Engineer: The ribonuclease P protein component from Nitrosomonadales offers a site crowded with arginines and lysines, with a few hydrophobic side chains among them. How can a minibinder cover that surface when burying a charge is so costly?

The target sequence is MVQTFPRRYRISRREGFSQILKTRAQTTSWFAIHWEDGKAGHARLGVTVSKRVVPTAVGRNRIKRLIREQFRAISRHGLSRDIVVRLRKQPGKTERLEAGKVLTDAFKRILAVNE

The starting binder is PSEEDKYDDLFDAVAIILEDVDRGKLSYEEGKRKIREAYKKYGVPIPKKEIDEMIEKVKEFVEERQQ

In silico complex, binder last:
């Protein structure tokens, strides 16, 4: 059973994304992850997937949905922080589990869940 | 060509330019120029002050790493 990702958990592309580029990224081969203390009283997420990395709209939307689903599962108990994830490179088929773990671990650390 | 796609592509382009400045592949002034060009390419008003601040932050990160 999959729940939708409500707008209140999203960061505005116009309002929030350029400011967060001034923060230091936590960067892996697959992801660049920025965060800052939030204003919403709950965690929020922005996900960017460019045409350079994923050429098709269907593919970009699929990846955004997967990342949003991971965030939702973790963010319920987390700090009020804004996180932006930029996809830098698609993980290969044999890398998908590892990439998912890297992202999950980053969300848990940033949102202070699981300690 | 959606509005979300436009901002995703712009964000990605700017992030790559900032990475190139961070690695010394672009000077700070070349970085500012290329970022302004990216905003122009995607039809988004050029935020000159914010671009200057982005580059100043990269400069700070580079200087911290060299100490």
């Amino acid at each position: 059973m999959v729940q939708t990702f409500p707008r209140r958990y999203r960061i505005s592309r116009r309002e929030g994304f350029s400011q967060i580029l001034k923060t230091r990224a936590q960067t892996t081969s697959w992801f660049a992850i920025h965060w800052e203390d939030g204003k919403a009283g709950h965690a929020r997420l922005g996900v960017t997937v460019s045409k350079r990395v994923v050429p098709t709209a269907v593919g970009r939307n699929r990846i955004k949905r997967l990342i949003r689903e991971q965030f939702r599962a973790i963010s319920r108990h987390g700090l009020s922080r804004d996180i932006v994830v930029r996809l830098r490179k698609q993980p290969g088929k044999t890398e998908r589990l590892e990439a998912g773990k890297v992202l999950t671990d980053a969300f848990k650390r940033i949102l202070a869940v699981n300690e | 060509p959606s509005e979300e796609d436009k901002y995703d592509d712009l964000f990605d382009a700017v992030a790559i330019i900032l990475e190139d400045v961070d690695r010394g592949k672009l000077s700070y002034e070349e970085g500012k120029r290329k970022i302004r060009e990216a905003y122009k390419k995607y039809g988004v008003p050029i935020p000159k002050k914010e671009i200057d601040e982005m580059i100043e932050k990269v400069k700070e990160f580079v200087e911290e790493r060299q100490q």

Analyst: It starts with two helices on the site. Binder helix 1 sets acidic residues against the target's charges and F11 against target F17 and I20, while helix 3 lies along target S18 to R24. All the structures and effects here are predictions from modelling, with no experiment behind them.

Engineer: What happens with D8N/E19N, both in helix 1?

Analyst: Predicted affinity decreases sharply. In the parent, the best design so far, D8 forms salt bridges with target R13 and K64, rests against T48 and V49, and hydrogen-bonds to the V49 backbone. E19 pairs with target R86 and R88. The variant cannot be placed reliably, but neutral amides would forfeit the charge pairing at both spots.

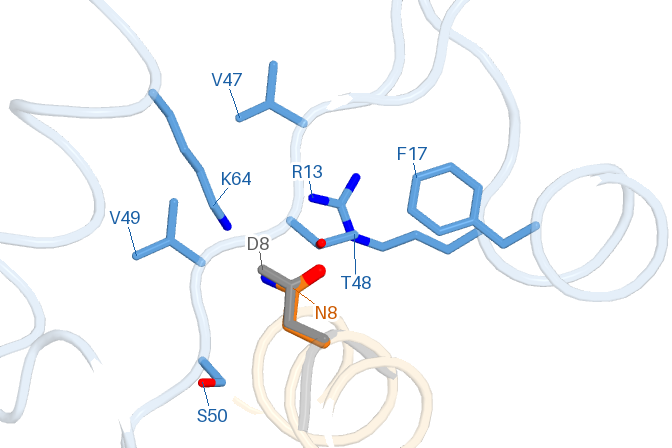
D8N, laid onto the parent's pose near target R13, V49 and K64, with the old side chain gray, the new one orange and target residues blue. Throughout, dashed lines are the polar contacts of just the one model drawn; some don't hold up in repeat predictions, and the text doesn't count them.

Engineer: And D8N/D9G?

Analyst: Again there is a large decrease in predicted affinity, with no dependable binding geometry. Binder D9 normally touches target K51 and hydrogen-bonds to its backbone. Glycine removes that side chain and tends to weaken helices, so D8N cannot take all the blame.

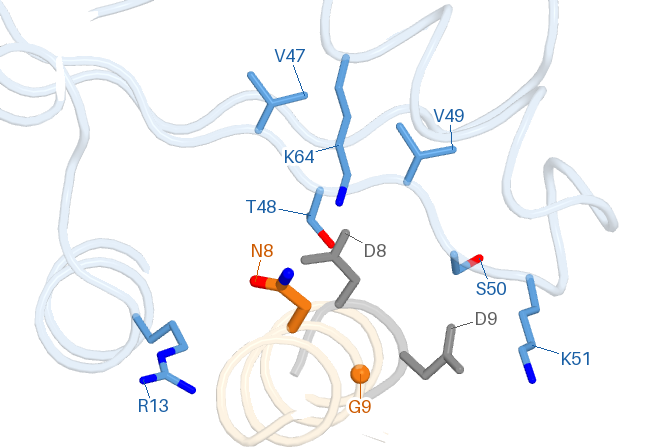
D8N/D9G with target R13, V49, K51 and K64.

Engineer: What about D8E/F11M?

Analyst: Predicted affinity decreases steeply. E8 still reaches target K64 and the V49 backbone but misses R13. Where F11 covered target F17, I20 and T48, M11 touches only F17. Binder E4 also loses target K64, and binder E64 loses R24. Keeping charge and hydrophobicity is apparently not enough when the shapes change.

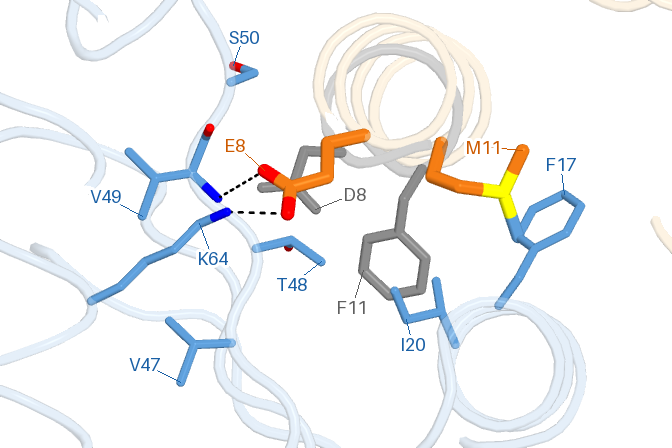
D8E/F11M with target F17, I20, V49 and K64.

Engineer: How does D5Y/E50Q fare?

Analyst: It decreases predicted affinity. In helix 1, Y5 leans on target R60 and hydrogen-bonds to N61, replacing a salt bridge with R60. In helix 3, Q50 gives up the bridge to target K22 and finds no lasting partner. The new contacts seem not to repay the lost charges.

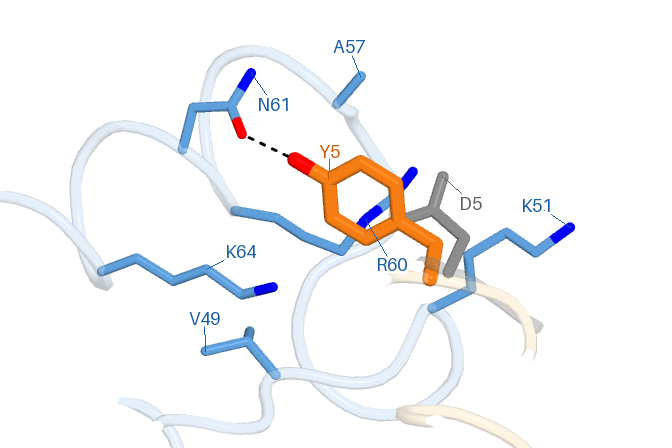
D5Y with target R60 and N61.

Engineer: Suppose the mutations are D5I/D8F.

Analyst: The decrease in predicted affinity is large. The variant's placement is too uncertain to read contacts from. Hydrophobic groups replace the partners of target R60, R13 and K64, probably leaving those charges uncompensated.

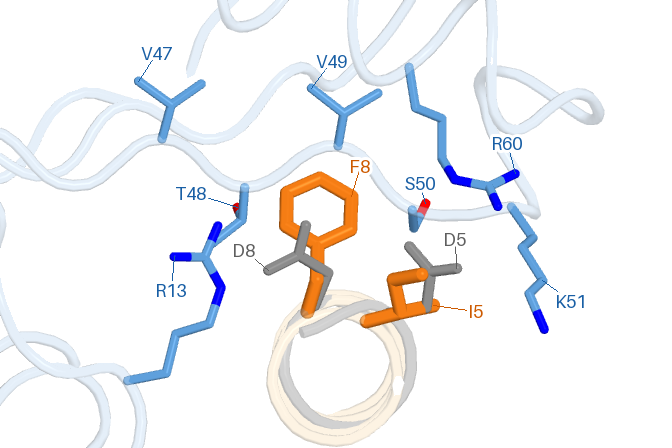
D5I/D8F, laid onto the parent's pose near target R13, V49 and R60.

Engineer: What does E4R/A15Y do in helix 1?

Analyst: Predicted affinity decreases greatly, and no trustworthy complex emerges. E4 pairs with target R13, K64 and R68, which would be expected to repel an arginine. A15 sits against target R86, where tyrosine may be too bulky.

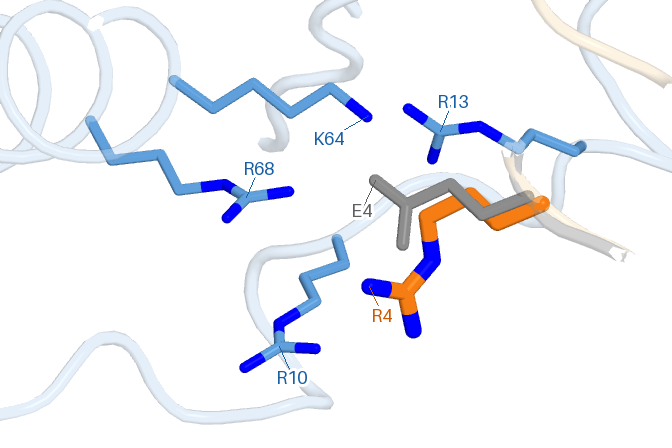
E4R, laid onto the parent's pose near target R13, K64 and R68.

Engineer: And the trial with E19L/E50M?

Analyst: Predicted affinity decreases. L19 abandons target R86 and R88, and M50 trades the K22 salt bridge for contact with target S18. Binder D12 also loses its hydrogen bond to target S50. Nonpolar side chains seem poor substitutes for this pair of acids.

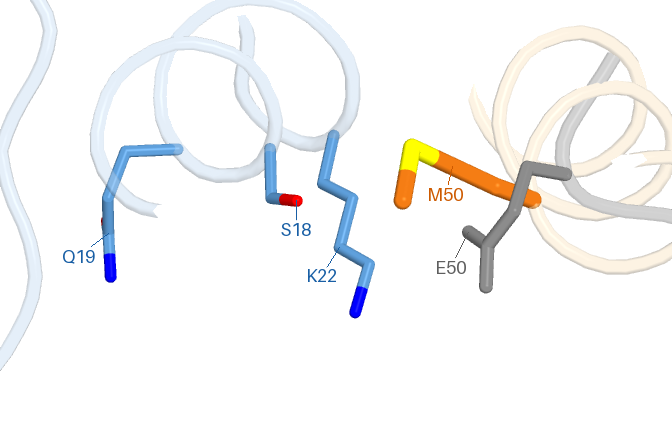
E50M with target S18, Q19 and K22.

Engineer: What comes of F11E/I16Y?

Analyst: A large decrease in predicted affinity. E11 gains a salt bridge with target R13 and keeps F17, but leaves I20 and T48. Y16 touches target R52 as isoleucine did, adding a hydrogen bond. Elsewhere, binder E4 loses its packing on R13 and E64 its bridge to target R24. A plausible cost is putting a charge on the hydrophobic patch.

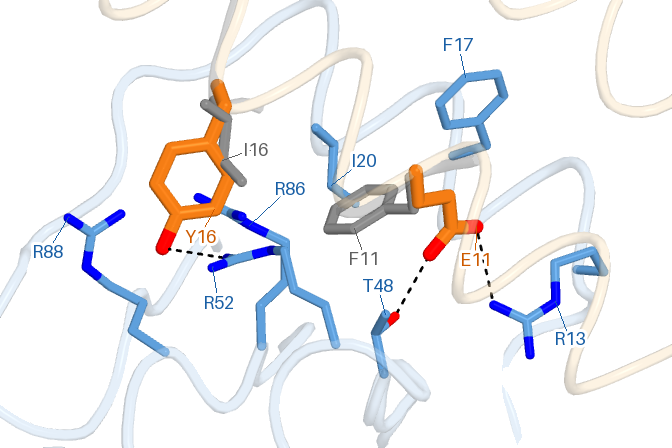
F11E/I16Y with target R13, F17, I20 and R52.

Engineer: How about E4D/D12F?

Analyst: Predicted affinity decreases by a wide margin. The shorter D4 holds target R13 but no longer reaches K64 or R68. F12 lies against target S50, R52 and V53, sacrificing D12's hydrogen bond to S50 and salt bridges with R52 and R86. Binder D9 picks up the bond to S50, while I16 slips off R52. Both mutations strip partners from positive groups, so either could be responsible.

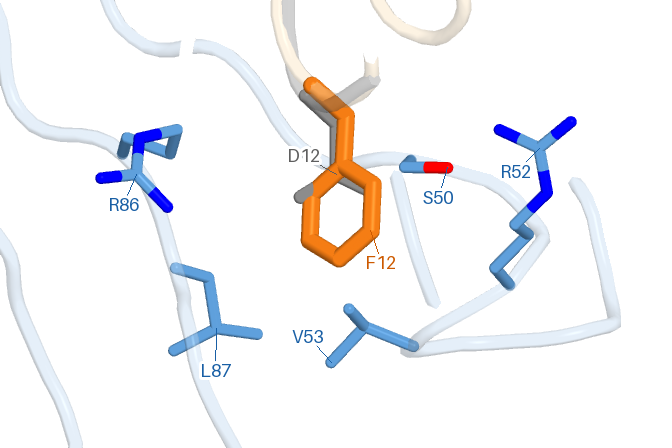
D12F with target S50, R52, V53 and R86.

Engineer: What is the result of A15W/E64V?

Analyst: Predicted affinity decreases heavily. W15 adds contact with target H34 while staying on R86, but V64 in helix 3 loses the salt bridge with target R24. Binder D12's bond to target S50 and F61's contact with T23 also vanish, hinting that the bulky ring shifts the binder.

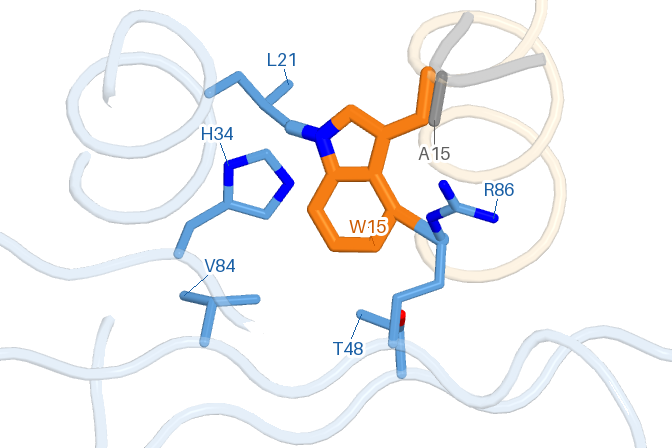
A15W with target H34 and R86.

Engineer: And K48Y/F61W, both in helix 3?

Analyst: Predicted affinity increases, and this variant becomes the parent. F61 lay on target T23 and R24, and the broader tryptophan extends to K22 as well. Position 48 has no persistent target contact with either residue. The added coverage is the likelier cause, though removing a lysine could also help against so positive a target.

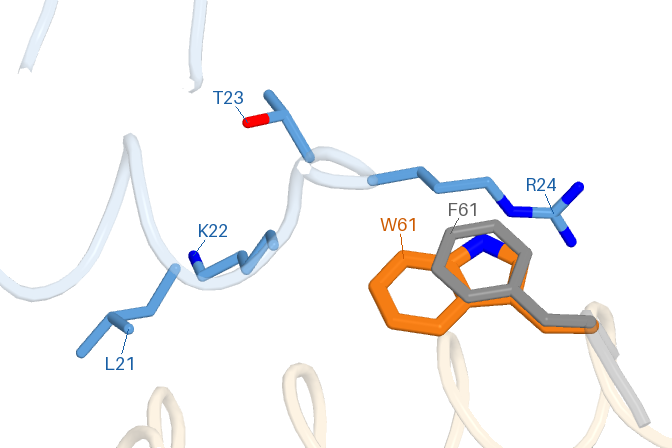
F61W with target K22, T23 and R24.

Engineer: From there, what does W61Y/E64Q do?

Analyst: It brings a decrease in predicted affinity. Y61 stays on target R24 and hydrogen-bonds to its backbone, but lets go of K22 and T23. Q64 loses the salt bridge with R24. The hydrogen bond apparently cannot offset the smaller footprint and missing charge.

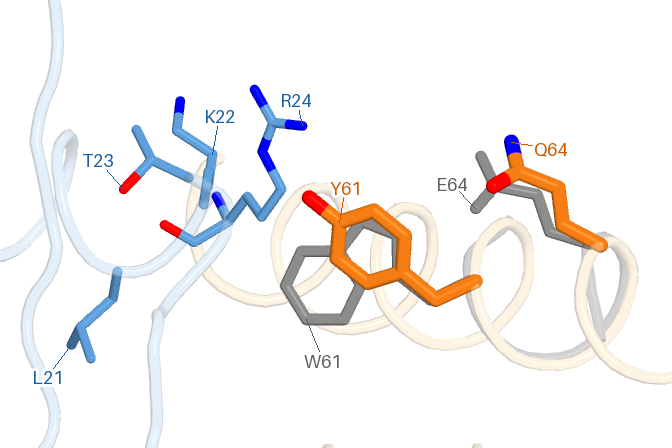
W61Y/E64Q with target K22, T23 and R24.

Engineer: What about E4I/E50M?

Analyst: Predicted affinity decreases sharply. I4 only grazes target R13 and K64, and the salt bridges at that position are gone. M50 moves from target K22 to S18 and Q19, while binder L18 loses target L21 and E53 no longer rests on K22. Leaving the cluster around R13 short of an acid is probably a major cost.

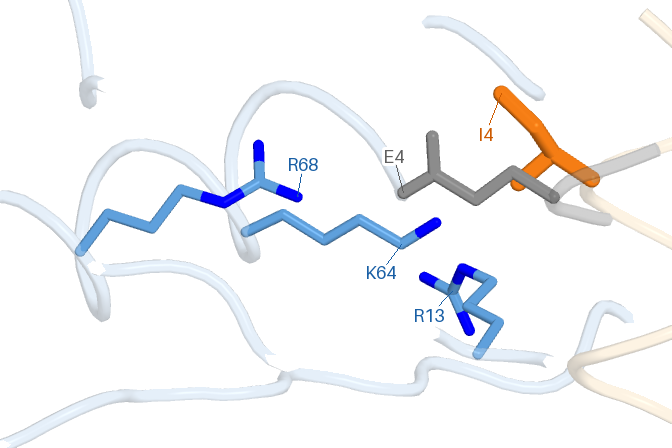
E4I with target R13, K64 and R68.

Engineer: How does D22E/E50D compare?

Analyst: Predicted affinity is essentially unchanged, so the parent stays. E22 in helix 1 reaches target R24, which D22 did not, and D50 adds a salt bridge to the existing contact with target K22. Binder D12 settles against R86, but binder R65 comes close to target R24, and that repulsion may cancel the gains.

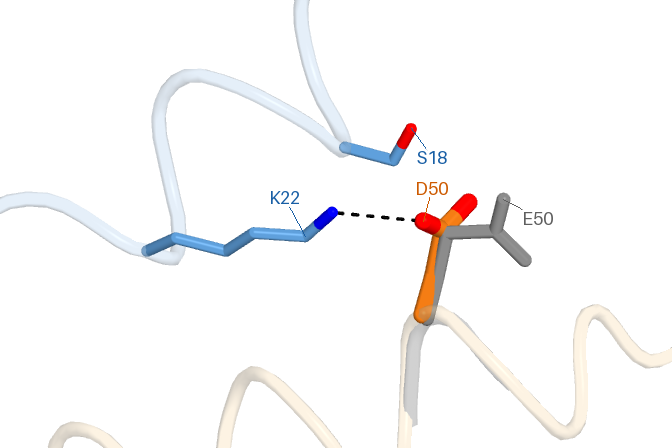
E50D with target S18 and K22.

Engineer: And P1E/A15S?

Analyst: Predicted affinity increases, and both mutations carry forward. S15 keeps alanine's contact with target R86 and adds a hydrogen bond, so a small hydroxyl seems to suit this spot. At the binder's tip, E1 merely brushes target K51, as proline did, though its negative charge may contribute.

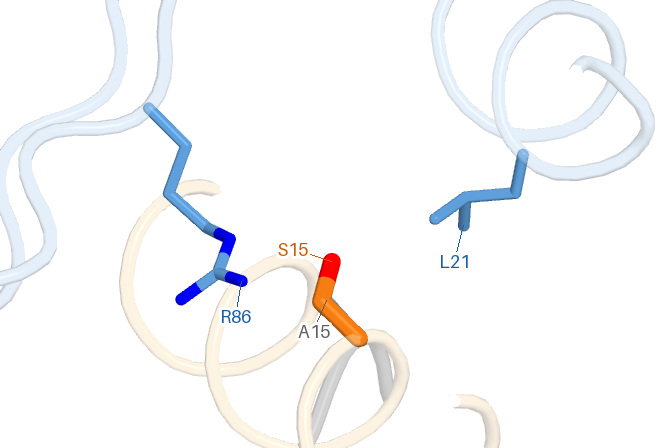
A15S with target L21 and R86.

Engineer: What happens with E30Q/E50D?

Analyst: Predicted affinity holds about level, and neither is kept. Position 30, in helix 2, stays off the target. D50 bridges to target K22 and touches S18, but binder E19 loses its bridge to R88, perhaps an even trade.

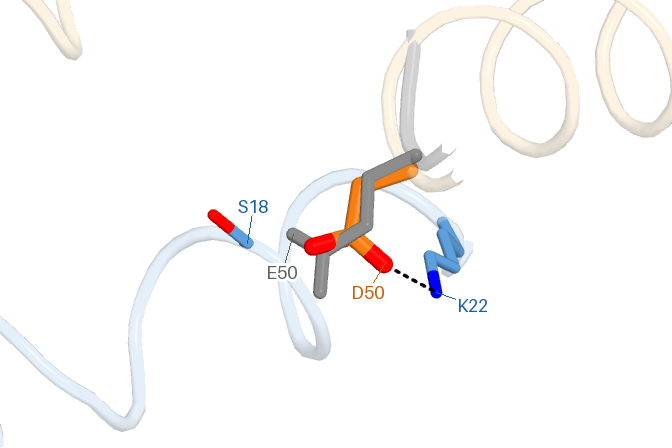
E50D with target S18 and K22.

Engineer: What about E1K/E19K?

Analyst: Predicted affinity decreases. K1 skims target N61 in place of K51. K19 loses the salt bridges with target R86 and R88 and puts a positive charge beside R88, although binder R23 is no longer near that arginine. Binder D5 gains contact with K51 as D9 loses its bridge there. Reversing these charges probably works against the target's positive surface.

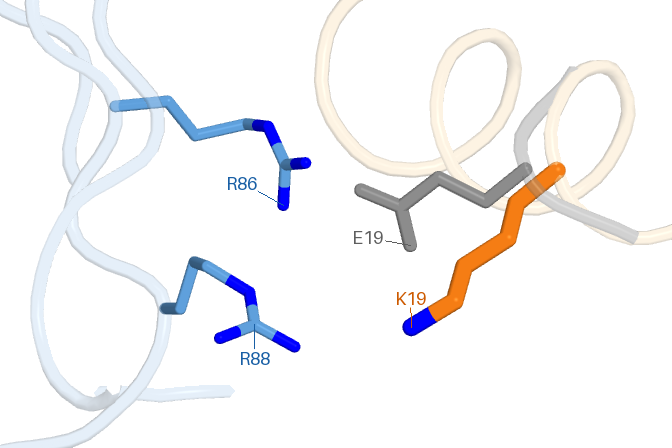
E19K with target R86 and R88.

Engineer: And I35V/E50D?

Analyst: There is little change in predicted affinity, so the parent stands. Neither residue at position 35, in helix 2, engages the target. D50 again bridges to target K22 while binder E19 loses R88.

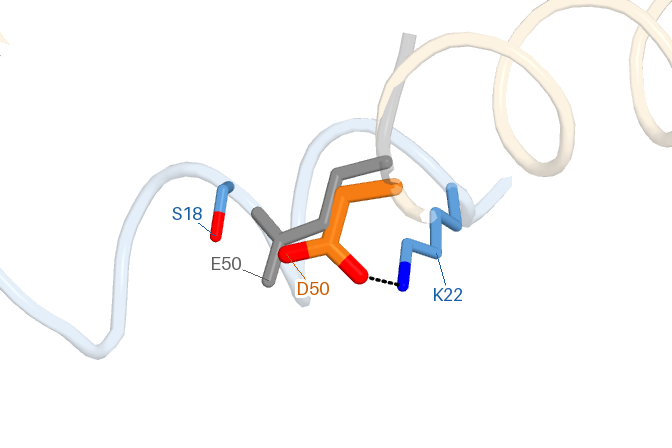
E50D with target S18 and K22.

Engineer: Which design is best overall?

Analyst: The one carrying P1E/A15S/K48Y/F61W. Its predicted affinity is higher than the start's, and its interface is modelled with confidence.

Its sequence is ESEEDKYDDLFDAVSIILEDVDRGKLSYEEGKRKIREAYKKYGVPIPYKEIDEMIEKVKEWVEERQQ

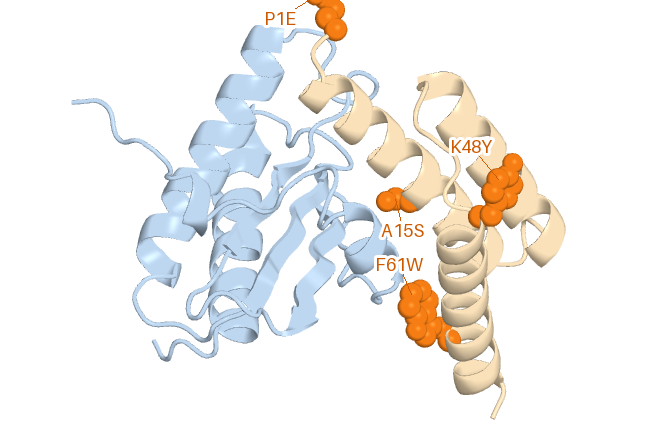
The final complex, with the target pale blue, the binder pale orange and side chains that differ from the start as orange spheres.

Engineer: So what does this target want from a binder?

Analyst: The predictions favor an acidic face on helix 1, with the caveat that every mutation came paired with another. Length appears to matter alongside charge: glutamate at binder position 4 for target R13, K64 and R68, and aspartate at 8 for R13, K64 and the V49 backbone. Binder D5 serves target R60, D9 serves K51, D12 serves S50, R52 and R86, and E19 serves R86 and R88.

Among these acids, the predictions favor phenylalanine at 11 on target F17 and I20, and a small serine at 15 beside R86. Binder V14, L18 and M54 cover target L21. Helix 3 does best with tryptophan at 61 across target K22 to R24, either acid at 50 near K22, and glutamate at 64 for R24. Avoid neutralizing or reversing the interface acids, putting large rings at 15, or replacing the rings at 11 and 61 with side chains that cover less.